Engineer: How does a binder grip a helix whose leucines and glycine offer a nonpolar patch, with charged side chains all around? That is the problem at this site on a peptidoglycan endopeptidase from Betaproteobacteria.

The target sequence is: MKRCGIAMLILLLSACATPGRQETSATAGLTGTAPATPGAGQEFALRALGFVGVPYRWGGTSPDSGFDCSGLIRYVYEQMTGRALPYNAYGLARIGDTIDTAELQPGDLVFFNTLREPFSHVGIYLGDSRFLHAPSRGSKVQISDMNNRYWNERYNGARRLPI

The starting minibinder, 93 residues long, is: SSREFFRDTVDARLRLLQEVNRDPDARKRIEREGEREFTLPNGTVGKVYARDNGLTLVLRLRSPDGRTTVRQEFRYNRDGRLRDLKFRRRVRQ

This is the structural model for those sequences.
Amino acid sequence: MKRCGIAMLILLLSACATPGRQETSATAGLTGTAPATPGAGQEFALRALGFVGVPYRWGGTSPDSGFDCSGLIRYVYEQMTGRALPYNAYGLARIGDTIDTAELQPGDLVFFNTLREPFSHVGIYLGDSRFLHAPSRGSKVQISDMNNRYWNERYNGARRLPI
Amino acid sequence: SSREFFRDTVDARLRLLQEVNRDPDARKRIEREGEREFTLPNGTVGKVYARDNGLTLVLRLRSPDGRTTVRQEFRYNRDGRLRDLKFRRRVRQ
């Protein structure tokens, strides 16, 4: 039994909890800003990687209670920088610099259409076509392969957060 | 190289977390073994230990040139759920 089988089925239902679509005021200083320090993306990715195995929780924002896809990113980013991020994948897709696939670096956010809406799911790129995410109810924070057909077909692009 | 250190760090963490998540006794076993040391092919040195009856697990990695150290401390509830994670990265001049 492949350990990704249940995650593949559940990923069609993947959604980040959305306390509201209007998080623009919390992200006003993050849009279009170039990253500040070399290696910061690697550090962000390494911090997030430590949460592999934490259960998915719709609306989840902590390792103790569980994470949804955006909650994982927000938790780690806030711990690292002290700065708040939008509460859902769509909001995250509007901040930072747009990154072409060929220029992906560890720590870049990678977005997918899992709910028939662009940017409905998000993960953290780890290099080597791998990304870390909290995929869906019944799963846990895990690593998936962007070359897998399911994820490849749903890819919406990438953003680099200002760190 | 910095790129190789990052890749090795990712892989080392995945191996450790898979062991710990797969086996509820792994952290207590690591505690009884004392400090576990390993060296990766590119010269990255790793150390793992646990304390507090398996409720605290520490992973330290040092880059081959010795200039970068990454320390991660995992803290667990008694029911085995991860409660908190502390991370430190230090780069020497």

Analyst: The binder meets that patch, around target Leu46, Leu49 and Gly50, with its first helix and its fourth and fifth strands. All structures and binding outcomes here are computational predictions, not experimental measurements.

Engineer: The first trial pairs p.Asn42Ala with p.Arg89Leu. Binder Asn42, in a loop, has no stable target contact, while Arg89, on strand 5, rests against target Glu43. Is the pair likely to make the binder stickier?

Analyst: Yes, it is predicted to be stickier, and this becomes the working design. Ala42 makes no lasting contact either, and Leu89 only grazes target Glu43. The contacts don't explain the gain, and neither mutation can be credited alone.

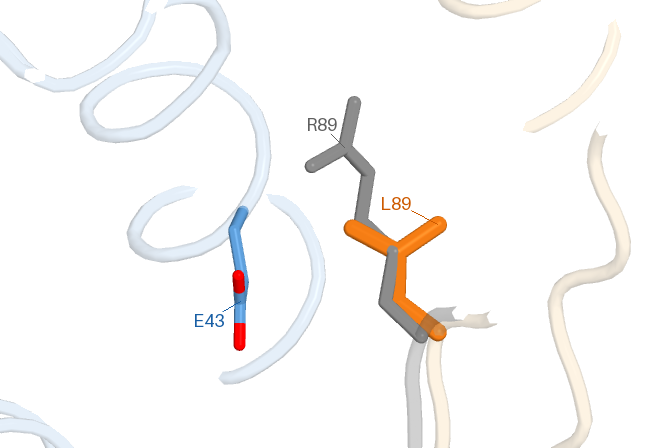
Binder p.Arg89Leu beside target Glu43, with the old side chain gray, the new one orange and target residues blue. Only one of the repeated predictions is pictured each time, with dashes for its possible hydrogen bonds; the text goes by what most predictions agree on, which may be fewer bonds.

Engineer: Binder Asn21, on helix 1, hydrogen-bonds to the backbone of target Val52. Would p.Asn21Arg be a gain or a loss?

Analyst: A predicted loss, so Asn21 stays. Arginine sits near target Lys140, and binder Arg81 loses its salt bridge to target Asp64. Repulsion between the positive side chains is a plausible cause.

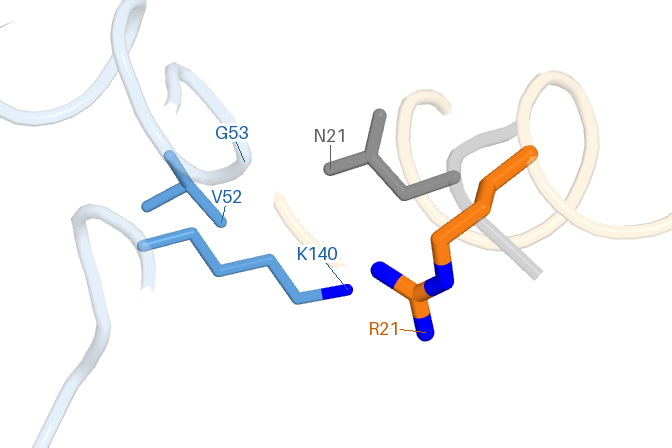
Binder p.Asn21Arg with target Val52, Gly53 and Lys140.

Engineer: What happens if that same hydrogen-bonding asparagine takes p.Asn21Thr instead?

Analyst: Predicted binding is roughly unchanged, and the mutation is not kept. Threonine gives up the bond and just brushes target Lys140. That suggests arginine's trouble is its charge or bulk, more than the missing bond.

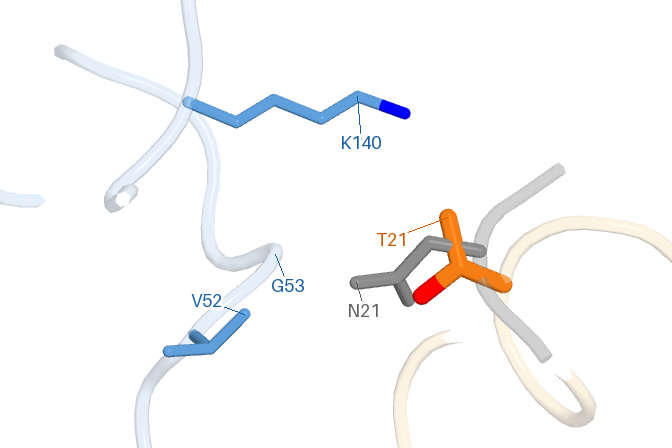
Binder p.Asn21Thr with target Val52, Gly53 and Lys140.

Engineer: Binder Gln72, on strand 4, lightly touches target Leu46, Arg47 and Gly50. Is p.Gln72Met likely to make the binder stickier?

Analyst: Yes, it is predicted to, and Met72 joins the working design. It packs against target Leu46, while binder Arg13 moves its hydrogen bond from the backbone of target Leu46 to that of Gly50. A flexible nonpolar side chain probably suits the leucine better than an amide does.

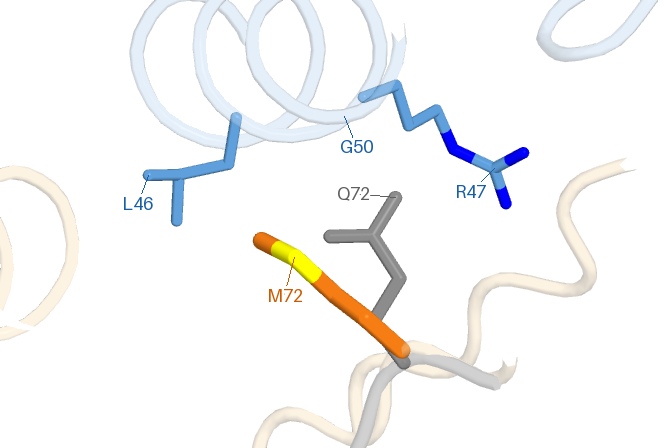
Binder p.Gln72Met with target Leu46, Arg47 and Gly50.

Engineer: In the working design, loop residue Asn77 only skims target Asp64. Would p.Asn77Glu be a gain or a loss?

Analyst: Neither one, by the prediction, so Asn77 remains. Glutamate puts a negative charge near target Asp64; perhaps a loop has enough freedom to tolerate that.

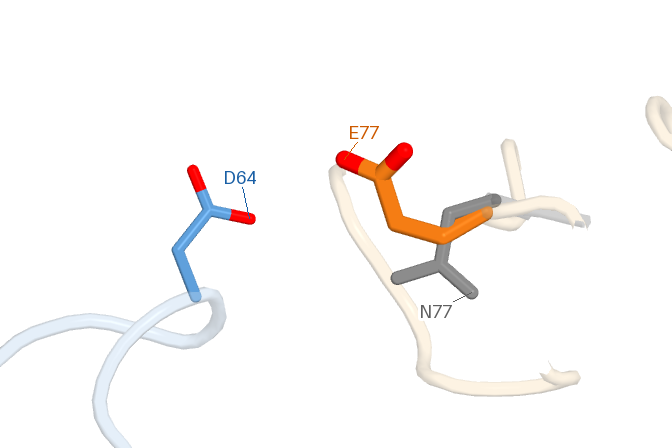
Binder p.Asn77Glu with target Asp64.

Engineer: On binder strand 5, Arg83 grazes target Pro63 and Asp64, and Asp84 grazes target Tyr75. What happens with p.Arg83Glu and p.Asp84Leu together?

Analyst: Modelled binding gets weaker, and both are dropped. Leu84 settles against target Gly50 and Phe51, but Glu83 lies near the like-charged target Asp64. Binder Met72 loses its packing, and binder Arg13 and Arg81 lose hydrogen bonds to the target backbone. Repulsion or disturbed neighbors may outweigh the new packing, though the two mutations can't be separated.

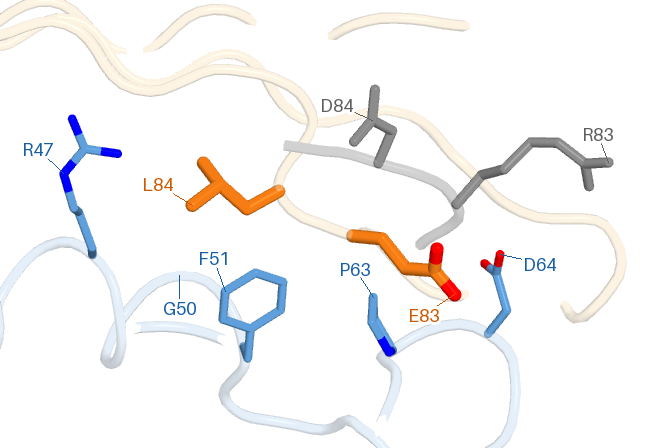
Binder p.Arg83Glu and p.Asp84Leu, the old binder overlaid on the new pose, with target Arg47, Gly50, Phe51, Pro63 and Asp64.

Engineer: Binder Phe74, on strand 4, lies against target Gly50. Is p.Phe74Tyr likely to make the binder stickier?

Analyst: No, it is predicted to be far less sticky, so Phe74 stays. Tyrosine still covers Gly50, and binder Ser2 gains hydrogen bonds, but binder Met72 leaves target Leu46 and binder Arg13 shifts its bond back to that leucine's backbone. Glycine lets a ring approach closely, so there may be little room for an added hydroxyl.

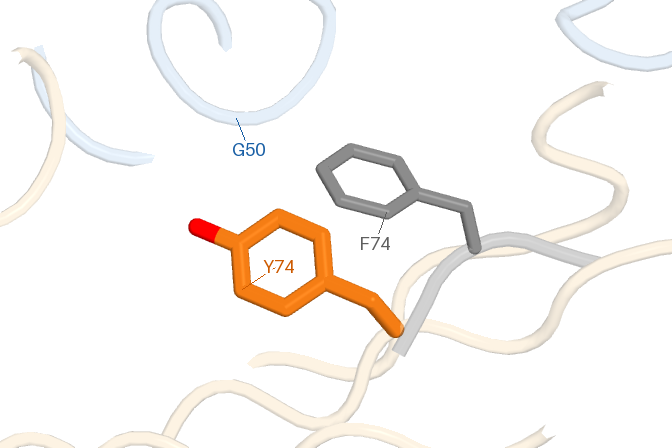
Binder p.Phe74Tyr with target Gly50.

Engineer: Binder Phe87, on strand 5, spans target Glu43, Leu46 and Arg47. Would p.Phe87Ile be a gain or a loss?

Analyst: A large predicted loss, and it is not kept. Isoleucine reaches Leu46 and Arg47 but not Glu43, and the pose shifts. Despite a gained salt bridge from binder Asp11 to target Arg130, binder Met72 and Leu82 lose their packing. The broad, flat ring probably seats the sheet in a way a smaller, branched side chain cannot.

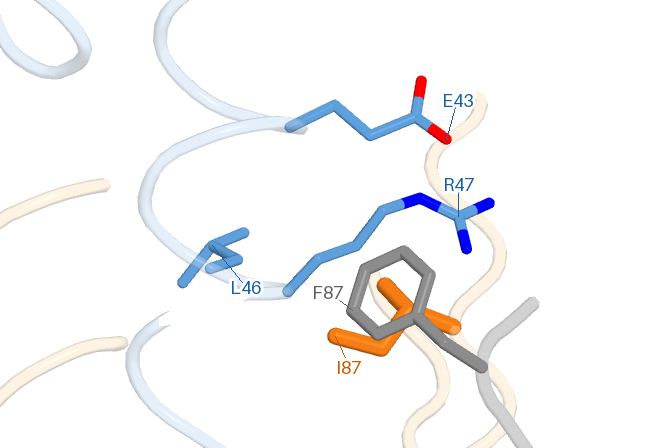
Binder p.Phe87Ile with target Glu43, Leu46 and Arg47.

Engineer: Binder Phe6, on helix 1, nestles among target Gln42, Ala45, Leu46, Pro106 and Leu126. What happens with p.Phe6Trp?

Analyst: Computed binding gets much weaker, so Phe6 remains. Tryptophan keeps most of those neighbors and hydrogen-bonds to the backbone of Leu126. But the binder shifts, its Val10 leaving target Leu49 and its Phe74 leaving target Gly50. The pocket seems too small to take the larger ring without moving everything else.

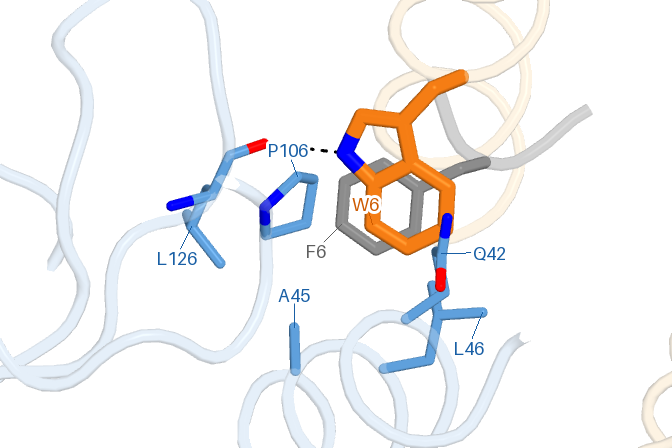
Binder p.Phe6Trp with target Gln42, Ala45, Leu46, Pro106 and Leu126.

Engineer: Binder Arg13, also on helix 1, leans on target Leu49 and hydrogen-bonds to the backbone of target Gly50. Is p.Arg13Thr likely to make the binder stickier?

Analyst: Yes, that is the prediction, and Thr13 enters the working design. It keeps the Leu49 contact without the bond. Binder Leu14 now also meets Leu49, binder Leu17 moves from target Val52 to Gly50, and binder Asn21 bonds to the Val52 backbone. A shorter side chain may let the helix settle more snugly.

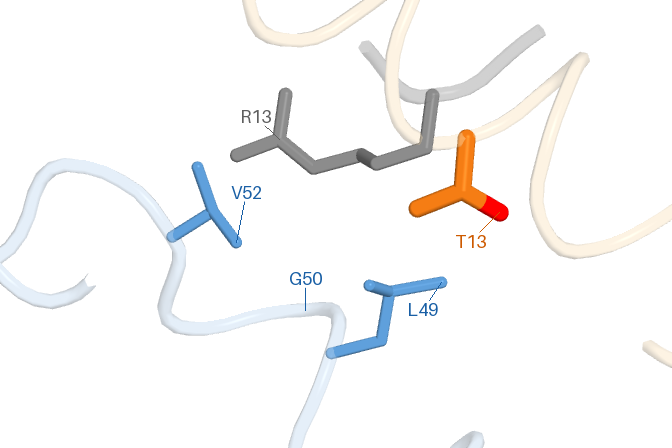
Binder p.Arg13Thr with target Leu49, Gly50 and Val52.

Engineer: Ser1, at the binder's tip, hardly reaches target Ala36. Would p.Ser1Arg be a gain or a loss?

Analyst: Neither is expected, and Ser1 stays. Arginine only brushes target Ala34 and Ala36, probably too lightly to matter.

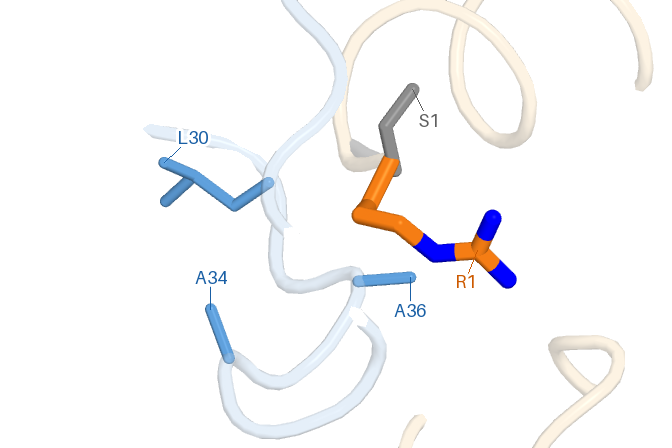
Binder p.Ser1Arg, the old binder overlaid on the new pose, with target Leu30, Ala34 and Ala36.

Engineer: Binder Phe74 covers target Gly50, and binder Leu89 now rests on target Pro38 and Glu43. What happens with p.Phe74His plus p.Leu89Arg?

Analyst: Nothing much in the prediction, so the working design stands. His74 covers Gly50 and hydrogen-bonds to its backbone, while Arg89 packs against Glu43 alone. Binder Ser2, Phe5 and Thr68 lose contacts with the target loop from Ala36 to Pro38. A compact polar ring seems tolerable at position 74, although a gain from one mutation could mask a loss from the other.

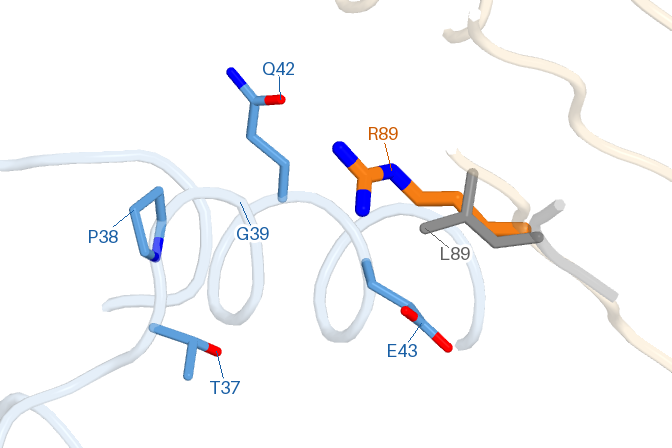
Binder p.Leu89Arg with target Thr37, Pro38, Gly39, Gln42 and Glu43.

Engineer: Binder Ser1 skims target Ala36, and Val91, on strand 5, sits against target Thr37. Are p.Ser1Lys and p.Val91Lys likely to make the binder stickier?

Analyst: No, predicted binding is about the same, and neither is kept. Lys1 finds no stable partner, and Lys91 just grazes target Gly39. The same contacts with the target loop disappear, which suggests this edge contributes little.

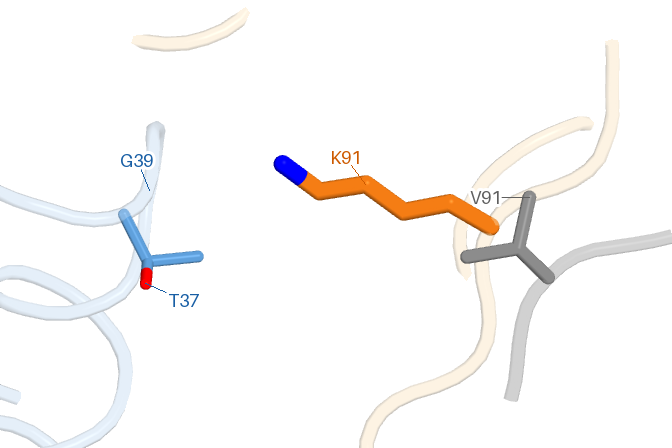
Binder p.Val91Lys with target Thr37 and Gly39.

Engineer: Binder Phe87 lies across target Glu43, Leu46 and Arg47, with binder Leu89 on target Pro38 and Glu43. Would p.Phe87Asp with p.Leu89Lys be a gain or a loss?

Analyst: A large computed loss, and both are dropped. Asp87 brings negative charge close to target Glu43, and Lys89 has no lasting contact. The pose shifts, and binder Phe6 loses target Ala45. Removing the ring is a likely cause, given the isoleucine result, but lysine may contribute.

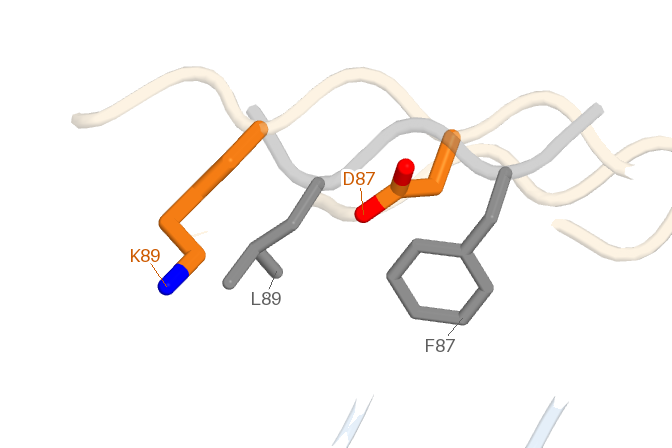
Binder p.Phe87Asp and p.Leu89Lys, the old binder overlaid on the new pose, with no target residue near enough to draw.

Engineer: Binder Thr13 touches target Leu49, while binder Gly34, in a loop, has no stable target contact. What happens with p.Thr13Val and p.Gly34Asp?

Analyst: Modelled binding is roughly unchanged, so neither is carried forward. Val13 still meets Leu49, Asp34 finds no partner, and binder Met72 slips off target Leu46. Valine resembles threonine in shape, so size may matter more here than the hydroxyl.

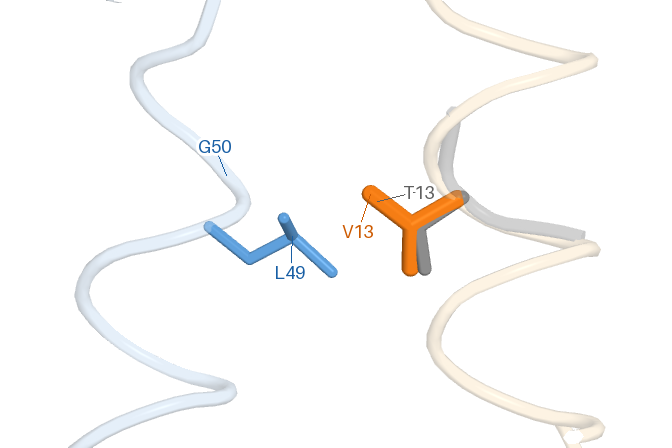
Binder p.Thr13Val with target Leu49 and Gly50.

Engineer: Which design comes out best overall?

Analyst: The one carrying p.Arg13Thr, p.Asn42Ala, p.Gln72Met and p.Arg89Leu. It is predicted to bind far better than the start, and its interface is modelled with confidence.

Its sequence is: SSREFFRDTVDATLRLLQEVNRDPDARKRIEREGEREFTLPAGTVGKVYARDNGLTLVLRLRSPDGRTTVRMEFRYNRDGRLRDLKFRLRVRQ

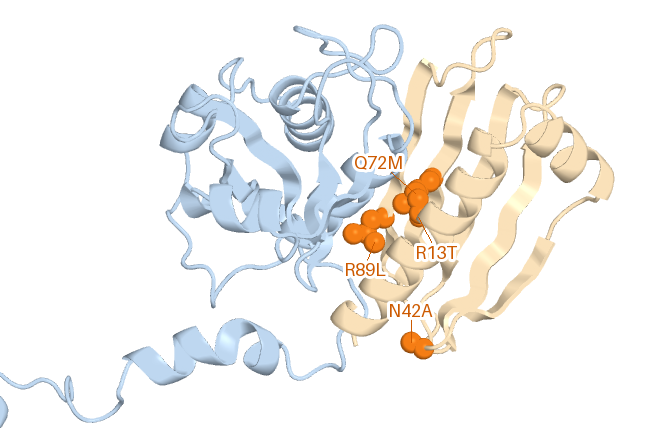
The whole final complex, target pale blue and binder pale orange, with side chains that differ from the start as orange spheres.

Engineer: So what does this target want from a binder?

Analyst: The predictions favor closely fitted, mostly nonpolar cover over target Leu46, Leu49 and Gly50. On the binder, that means Phe6 in the pocket by target Pro106 and Leu126, Phe87 across target Glu43, Leu46 and Arg47, and a compact ring at 74, phenylalanine or possibly histidine. They also favor methionine at 72 and a short, branched side chain at 13. Leucine at 89 fits, though its own contribution is uncertain, and positions 1, 77 and 91 appear tolerant.

They disfavor enlarging binder Phe6 to tryptophan or Phe74 to tyrosine, and removing the ring at 87. Positive charge at binder position 21, near target Lys140, also looks unfavorable, as perhaps does negative charge at 83, near target Asp64. In these models, an added hydrogen bond does not make up for disturbing the central packing.